A lone methionine, set among the acidic side chains of a helix, marks the binding site on adrenal ferredoxin, an iron-sulfur electron carrier.

Target sequence: SSEDKITVHFINRDGDKLTAEGKVGDSLLDVVVDKNLDIDGFGACEGTLACSTCHLIFEDHIFEKLDAITDEEMDMLDLAYGLTETSRLGCQICLKKCMNNMTVRVPEAVADARQSIDMSKNS

Starting minibinder, 69 residues: NEQRRERILIIIRLHIKIRELKIELKRLYNIIINSGGGSKKAIREYFKTIRRIKNFKKVIKILIKQLAQ

The two are predicted to dock like this:
């Protein structure tokens, strides 16, 4: 029942807070997909660990409790734009009770950096 | 269409990364040779780098299959 329900807050690139509920054992990718959260480009490889588009930034106290990163995740994460010390790939992170009400941030995409250049118009 | 463009960009980035890692292999090999095999750190990094290259080549194959669908 409510004991295995986990609420997660996603801070989208535009600053919008997207709140969704998942269950213990769901990946963060599962939450985004199942709840149809409007995070552009998220999970492009559909959790096959062939991209870094499910990159999320965690709070320190949550990051410390995550399962150990695998070599395969680290390889793909290393290619992510906007890496931080508390970054992981969301398709590899399964919800636990300690994550209830945690906040994760969606990092800036490479395409957004291109759009910023267009707006600046530096000719 | 967004997913296809993203997959193509990742493939390009992976090819560039593999080239960088191949350069790193040459550097590590020279360290190993110049130390007479005495640098255990360089030996570990050499084989780690080989594993990374193999993984990235595998990832490129996955992405190409996804693009063909």
């Amino acid at each position: 029942s409510s004991e295995d329900k986990i609420t997660v807050h996603f801070i989208n690139r535009d600053g919008d807070k997207l709140t969704a509920e998942g269950k213990v054992g769901d990946s963060l990718l599962d939450v985004v997909v199942d709840k149809n959260l409007d995070i552009d480009g998220f999970g492009a490889c559909e959790g096959t660990l062939a991209c870094s588009t499910c990159h999320l930034i965690f709070e320190d106290h949550i990051f410390e409790k995550l399962d150990a990163i695998t070599d395969e995740e680290m390889d793909m994460l290393d290619l992510a734009y906007g890496l931080t010390e508390t970054s992981r790939l969301g398709c590899q992170i399964c919800l636990k009770k300690c994550m209830n009400n945690m906040t994760v941030r969606v990092p800036e995409a490479v395409a957004d950096a291109r759009q910023s250049i267009d707006m600046s118009k530096n000719s | 269409n967004e997913q296809r463009r993203e997959r193509i960009l990742i493939i390009i980035r992976l090819h560039i990364k593999i080239r960088e890692l191949k350069i790193e292999l040459k550097r590590l090999y020279n360290i190993i040779i110049n130390s007479g095999g005495g640098s255990k750190k360089a030996i570990r990094e050499y084989f780690k780098t080989i594993r990374r290259i193999k993984n990235f080549k595998k990832v490129i194959k996955i992405l190409i299959k996804q693009l063909a669908q």

Nothing here is measured in a laboratory: every structure and outcome is computed.

That methionine, target M76, lies among D71, E72, D75, D78 and L79, beside a loop running from D40 to T53. Binder helices 1 and 2 each reach across both regions. Every variant is compared with the template, the best design so far, which at first is the starting sequence. Substitutions always refer to the binder.

Might the E2R/Q3K variant be expected to bind the target more poorly?

Prediction: No, it should bind better, and it becomes the template. In helix 1, E2 places a negative charge near target D40, whereas R2 forms a salt bridge with it and rests against D40 and G41. K3 settles onto target A44, which Q3 only grazes. Turning repulsion into attraction probably helps, though this variant cannot divide the credit.

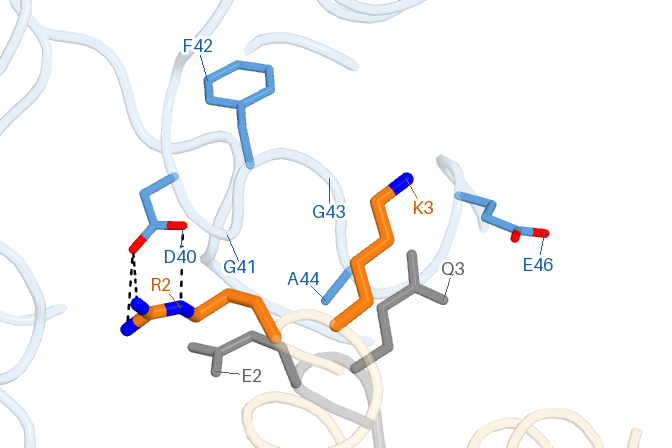
E2R/Q3K near target D40, G41 and A44, with old side chains gray, new ones orange and target residues blue. Only one of the repeated predictions is pictured each time, with dashes for its possible hydrogen bonds; the text goes by what most predictions agree on, which may be fewer bonds.

Does I16H/R19Q reduce the binder's predicted affinity?

Prediction: No, it leaves it about as is, and the template stays. Neither helix 1 position keeps a steady contact with the target, before or after.

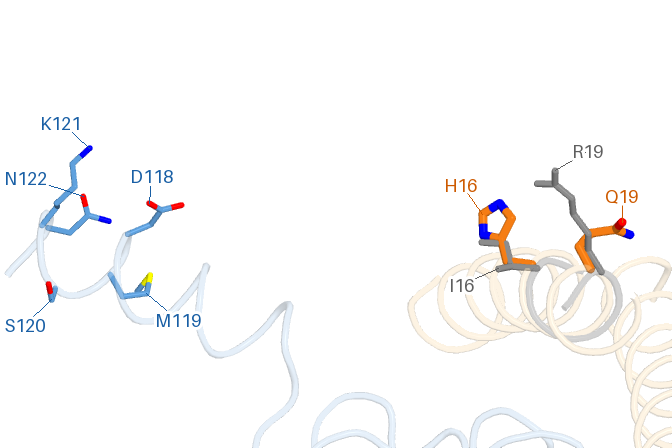
I16H/R19Q with target residues D118 to N122.

Does N55G/L63N damage modelled binding?

Prediction: It does, and the pair is dropped. In helix 2, G55 loses the hydrogen bond to target D75, while N63 exchanges nonpolar contact with target A50 for a hydrogen bond to its backbone. Among other shifts, binder R7 loses its salt bridge to target E46. Glycine may also loosen the helix, but either substitution could be responsible.

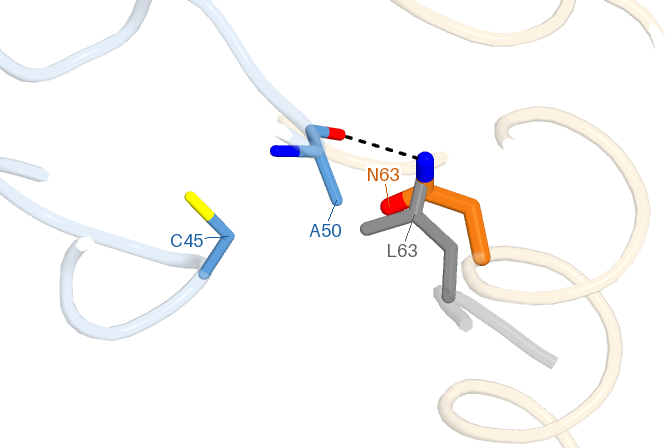
L63N beside target C45 and A50.

Would you expect I16S to be favourable for binding?

Prediction: It is neutral, so the template is unchanged. Serine, like isoleucine and histidine, finds no lasting target partner here, suggesting that position 16 lies outside the interface.

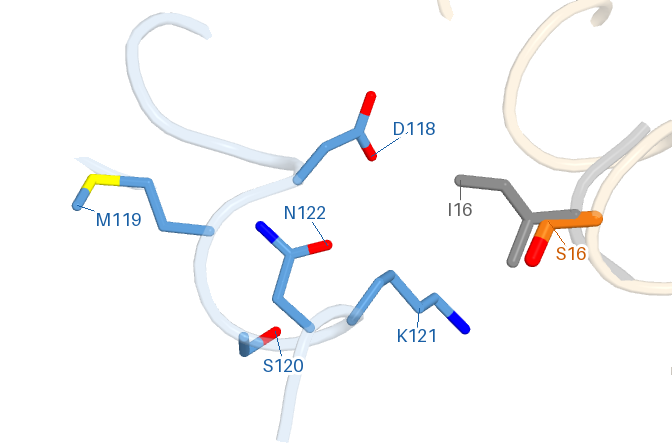
I16S with target residues D118 to N122.

Might the R51K variant be expected to bind more poorly?

Prediction: Yes, poorer binding is expected, and R51 stays. This helix 2 arginine lies against target D71 and forms a salt bridge with D75. Lysine pairs with D71 instead. Since the charge is conserved, the reach and broad hydrogen-bonding tip of arginine appear to matter.

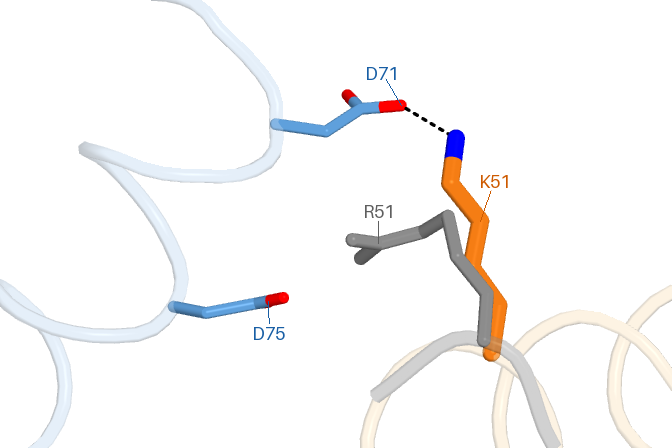
R51K beside target D71 and D75.

Does R52E reduce the computed affinity?

Prediction: Yes, it reduces it sharply, and R52 is retained. In helix 2, R52 forms a salt bridge with target D75. The variant cannot be placed reliably on the target, so its contacts are unknown, but glutamate would plausibly be repelled by this acidic patch.

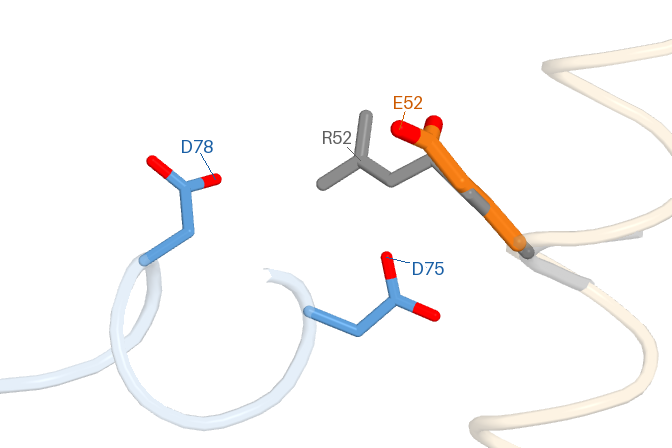
R52E laid onto the template's pose, with target D75 and D78.

Is V59M predicted to damage binding?

Prediction: It is; binding suffers greatly, and valine stays. V59, in helix 2, nestles against target A50 and M76. No dependable arrangement of the complex emerges with methionine, whose longer side chain may not fit a space that suits compact valine.

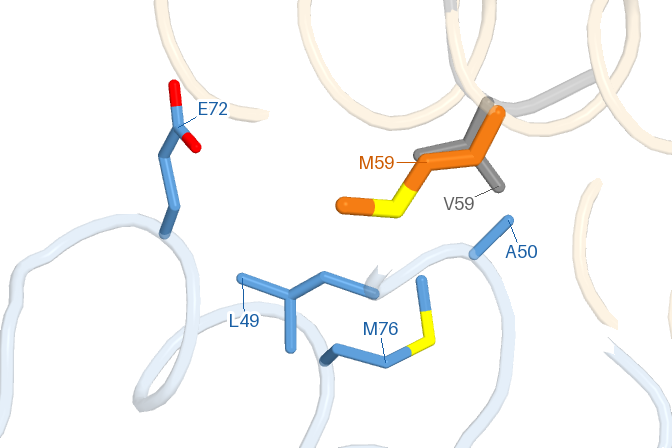
V59M among target L49, A50, E72 and M76.

Could you say whether Q66M is favourable for modelled binding?

Prediction: Yes, it is favourable, and it joins the template. Near the end of helix 2, Q66 touches target C45 and hydrogen bonds to its backbone. M66 gives up that bond but lies along both C45 and E46. Broader contact from a flexible, nonpolar side chain seems to outweigh the loss.

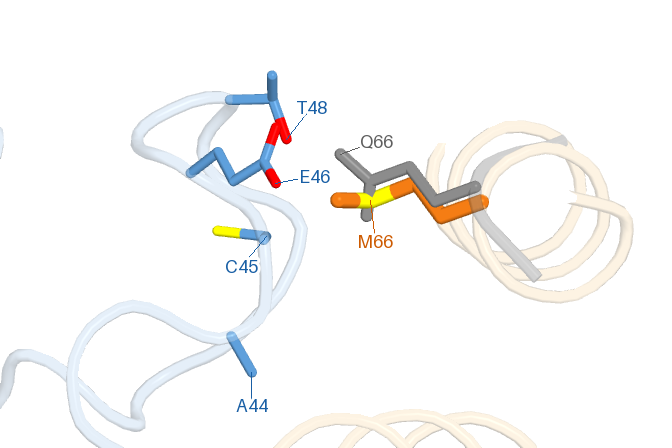
Q66M beside target A44, C45, E46 and T48.

Should the L14F/F56Y variant be expected to bind more poorly?

Prediction: Yes, far poorer binding is expected, and neither substitution is kept. L14 in helix 1 contacts target L79, and F56 in helix 2 rests on target D75 and M76. The variant's placement is too uncertain to read contacts from. Extra bulk at 14 or a hydroxyl at 56 might crowd the interface, but their effects cannot be separated.

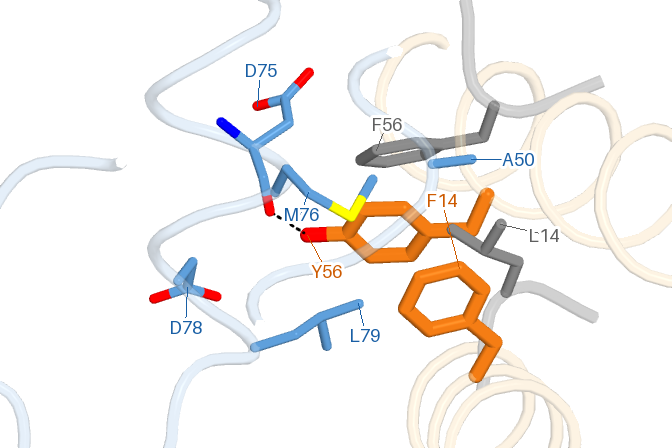
L14F/F56Y near target D75, M76 and L79.

Does K3Q reduce the predicted affinity?

Prediction: Yes, it reduces it, so K3 stays. Lysine's contact with target A44 gives way to a glancing approach to the loop. Binder R2 also loses contact with target G41, and binder R13 no longer leans on target L79. This reversal isolates position 3: lysine contributes in its own right, perhaps helped by the loop's negative charge.

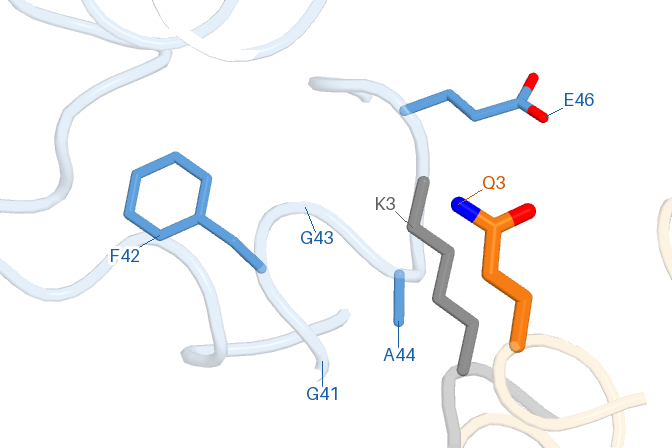
K3Q beside target F42, G43, A44 and E46.

Does I10Y damage computed binding?

Prediction: It doesn't; binding improves, and Y10 enters the template. In helix 1, I10 contacts only target C51. Tyrosine spreads over C51, S52, T53 and M76, hydrogen bonding to both the backbone and side chain of S52. Its ring apparently spans the target's loop and helix while its hydroxyl finds a polar partner.

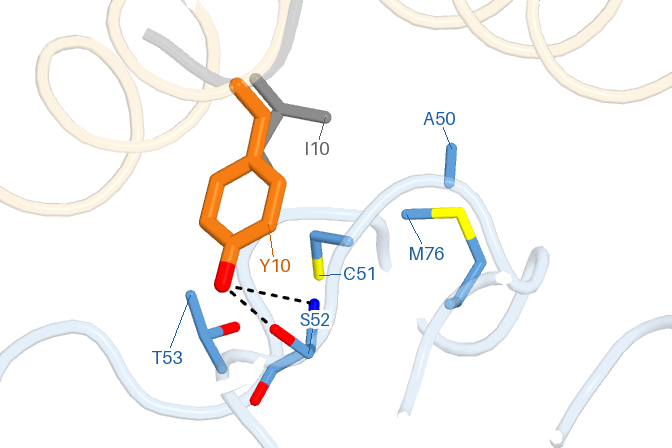
I10Y among target C51, S52, T53 and M76.

Would you expect E6A/M66F to be a favourable change for binding?

Prediction: No, it is strongly unfavourable, and the template stands. E6 in helix 1 lies against target A44 and T53, which alanine scarcely reaches. F66 keeps contact with target C45 and E46 and adds T48, so touching more residues is no guarantee of improvement. A gap at 6, a rigid ring at 66, or both could explain the decline.

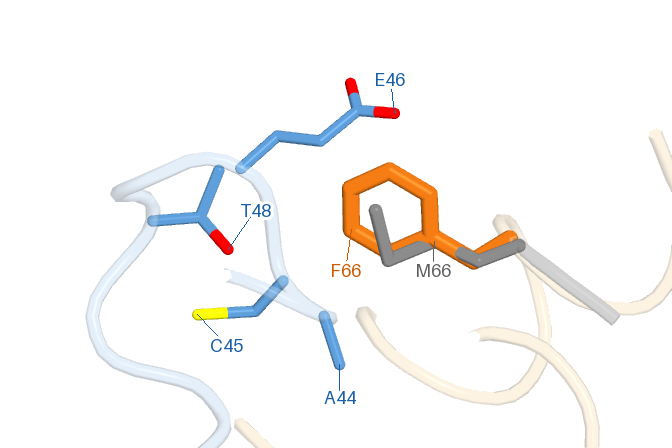
M66F beside target C45, E46 and T48.

Might the Y10F/I62R variant be expected to bind more poorly?

Prediction: Yes, it should bind less well, and it is set aside. F10 remains broadly in contact but lacks the hydroxyl and makes no hydrogen bonds to target S52. In helix 2, R62 trades isoleucine's contact with target A50 for a hydrogen bond to the backbone of target T48. Either loss could matter.

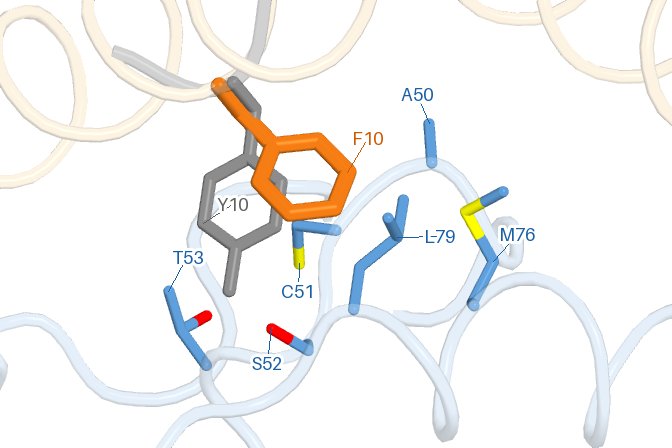
Y10F among target A50, C51, S52, M76 and L79.

Does L14S reduce the modelled affinity?

Prediction: No, it raises it, and S14 is carried forward. L14 presses against target M76 and L79, whereas serine only brushes L79. Meanwhile, binder Y10 gains target L79 and loses T53, binder K17 forms a salt bridge with target D78, and binder I62 reaches target T48. A smaller side chain may let the surrounding interface settle more comfortably.

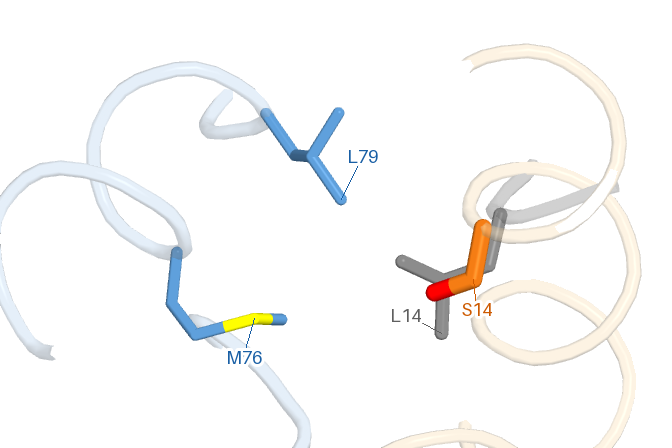
L14S beside target M76 and L79.

Is Y10I/M66Q expected to damage binding?

Prediction: It is; binding suffers, so Y10 and M66 remain. I10 retains only target C51, losing S52, M76 and L79. Q66 recovers its hydrogen bond to the backbone of target C45 but loses E46. The result agrees with the earlier single substitutions at these positions.

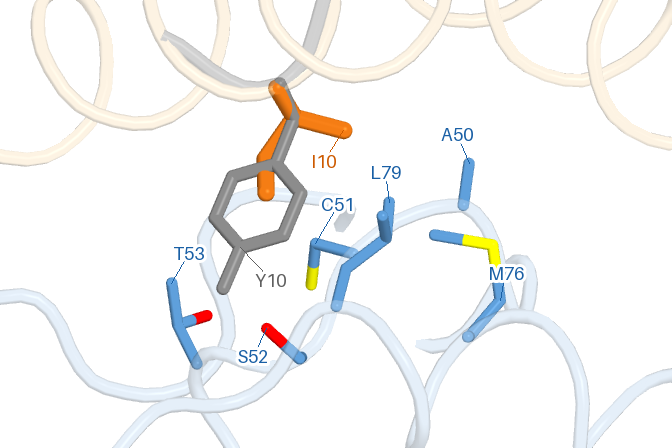
Y10I among target C51, S52, M76 and L79.

Could you say whether R13K is favourable for predicted binding?

Prediction: It is neither favourable nor harmful, and the template keeps R13. Both side chains reach from helix 1 to hydrogen bond with the backbone of target L79, which may explain the tolerance. Lysine also leans on L79, while binder I62 loses target T48.

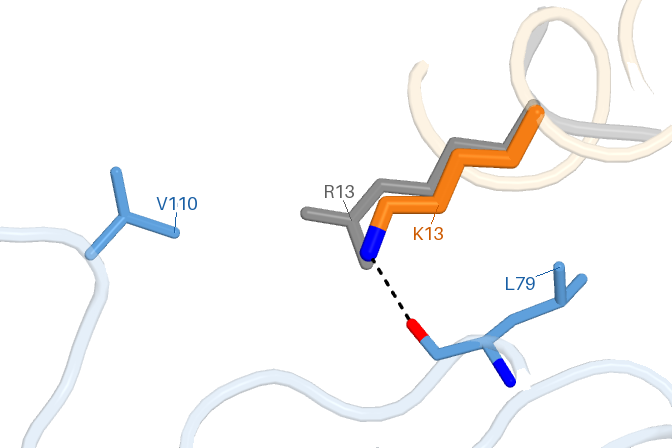
R13K with target L79 and V110.

Does Y10L reduce the binder's computed affinity?

Prediction: Yes, it reduces it greatly, and tyrosine stays. Leucine still touches target C51, M76 and L79 but loses both the contact and the hydrogen bond with S52. Together with the isoleucine results, this suggests that nonpolar contact alone cannot replace tyrosine's ring and hydroxyl.

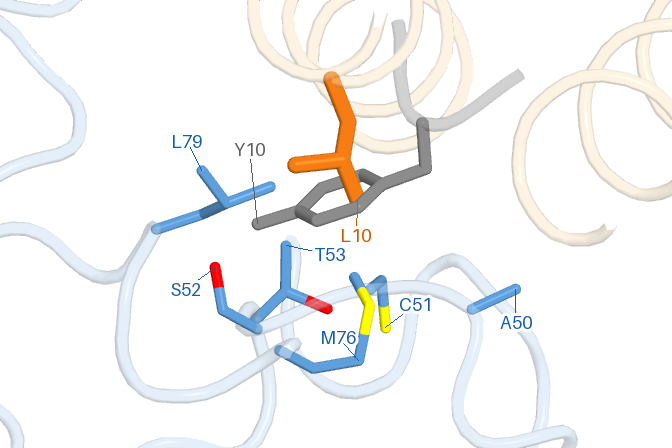
Y10L among target C51, S52, M76 and L79.

The best design overall is the template carrying E2R/Q3K/I10Y/L14S/Q66M. It is predicted to bind far better than the start, with a confidently modelled interface.

Final sequence: NRKRRERILYIIRSHIKIRELKIELKRLYNIIINSGGGSKKAIREYFKTIRRIKNFKKVIKILIKMLAQ

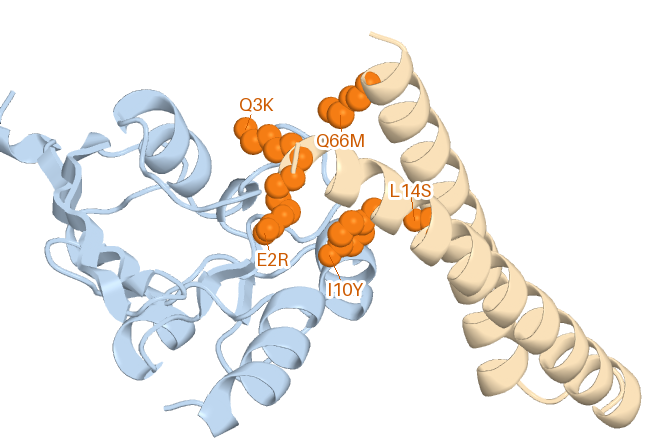
The whole final complex, with the target pale blue, the binder pale orange and side chains that differ from the start as orange spheres.

The predictions favour a binder that meets this target's acidic residues with positive charge. Binder R51 and R52 converge on target D75 and also reach E72 and D78, respectively, while binder K17 pairs with D78. Along the target loop, binder R2 meets D40, K3 rests on G41 and A44, and R7 pairs with E46. Binder position 13 accepts arginine or lysine, and positions 16 and 19 seem to matter little.

Between the charged contacts, the predictions favour closely fitted side chains: tyrosine at 10 to engage target S52 and M76, small serine at 14, compact valine at 59, and methionine at 66 against target C45 and E46. Binder E6, N55, F56, I62 and L63 also contact the target and look worth preserving, although the evidence comes only from paired substitutions. The changes to avoid are negative charge at 52, lysine at 51, glutamine at 3 or 66, a long side chain such as methionine at 59, and aliphatic replacements for tyrosine at 10.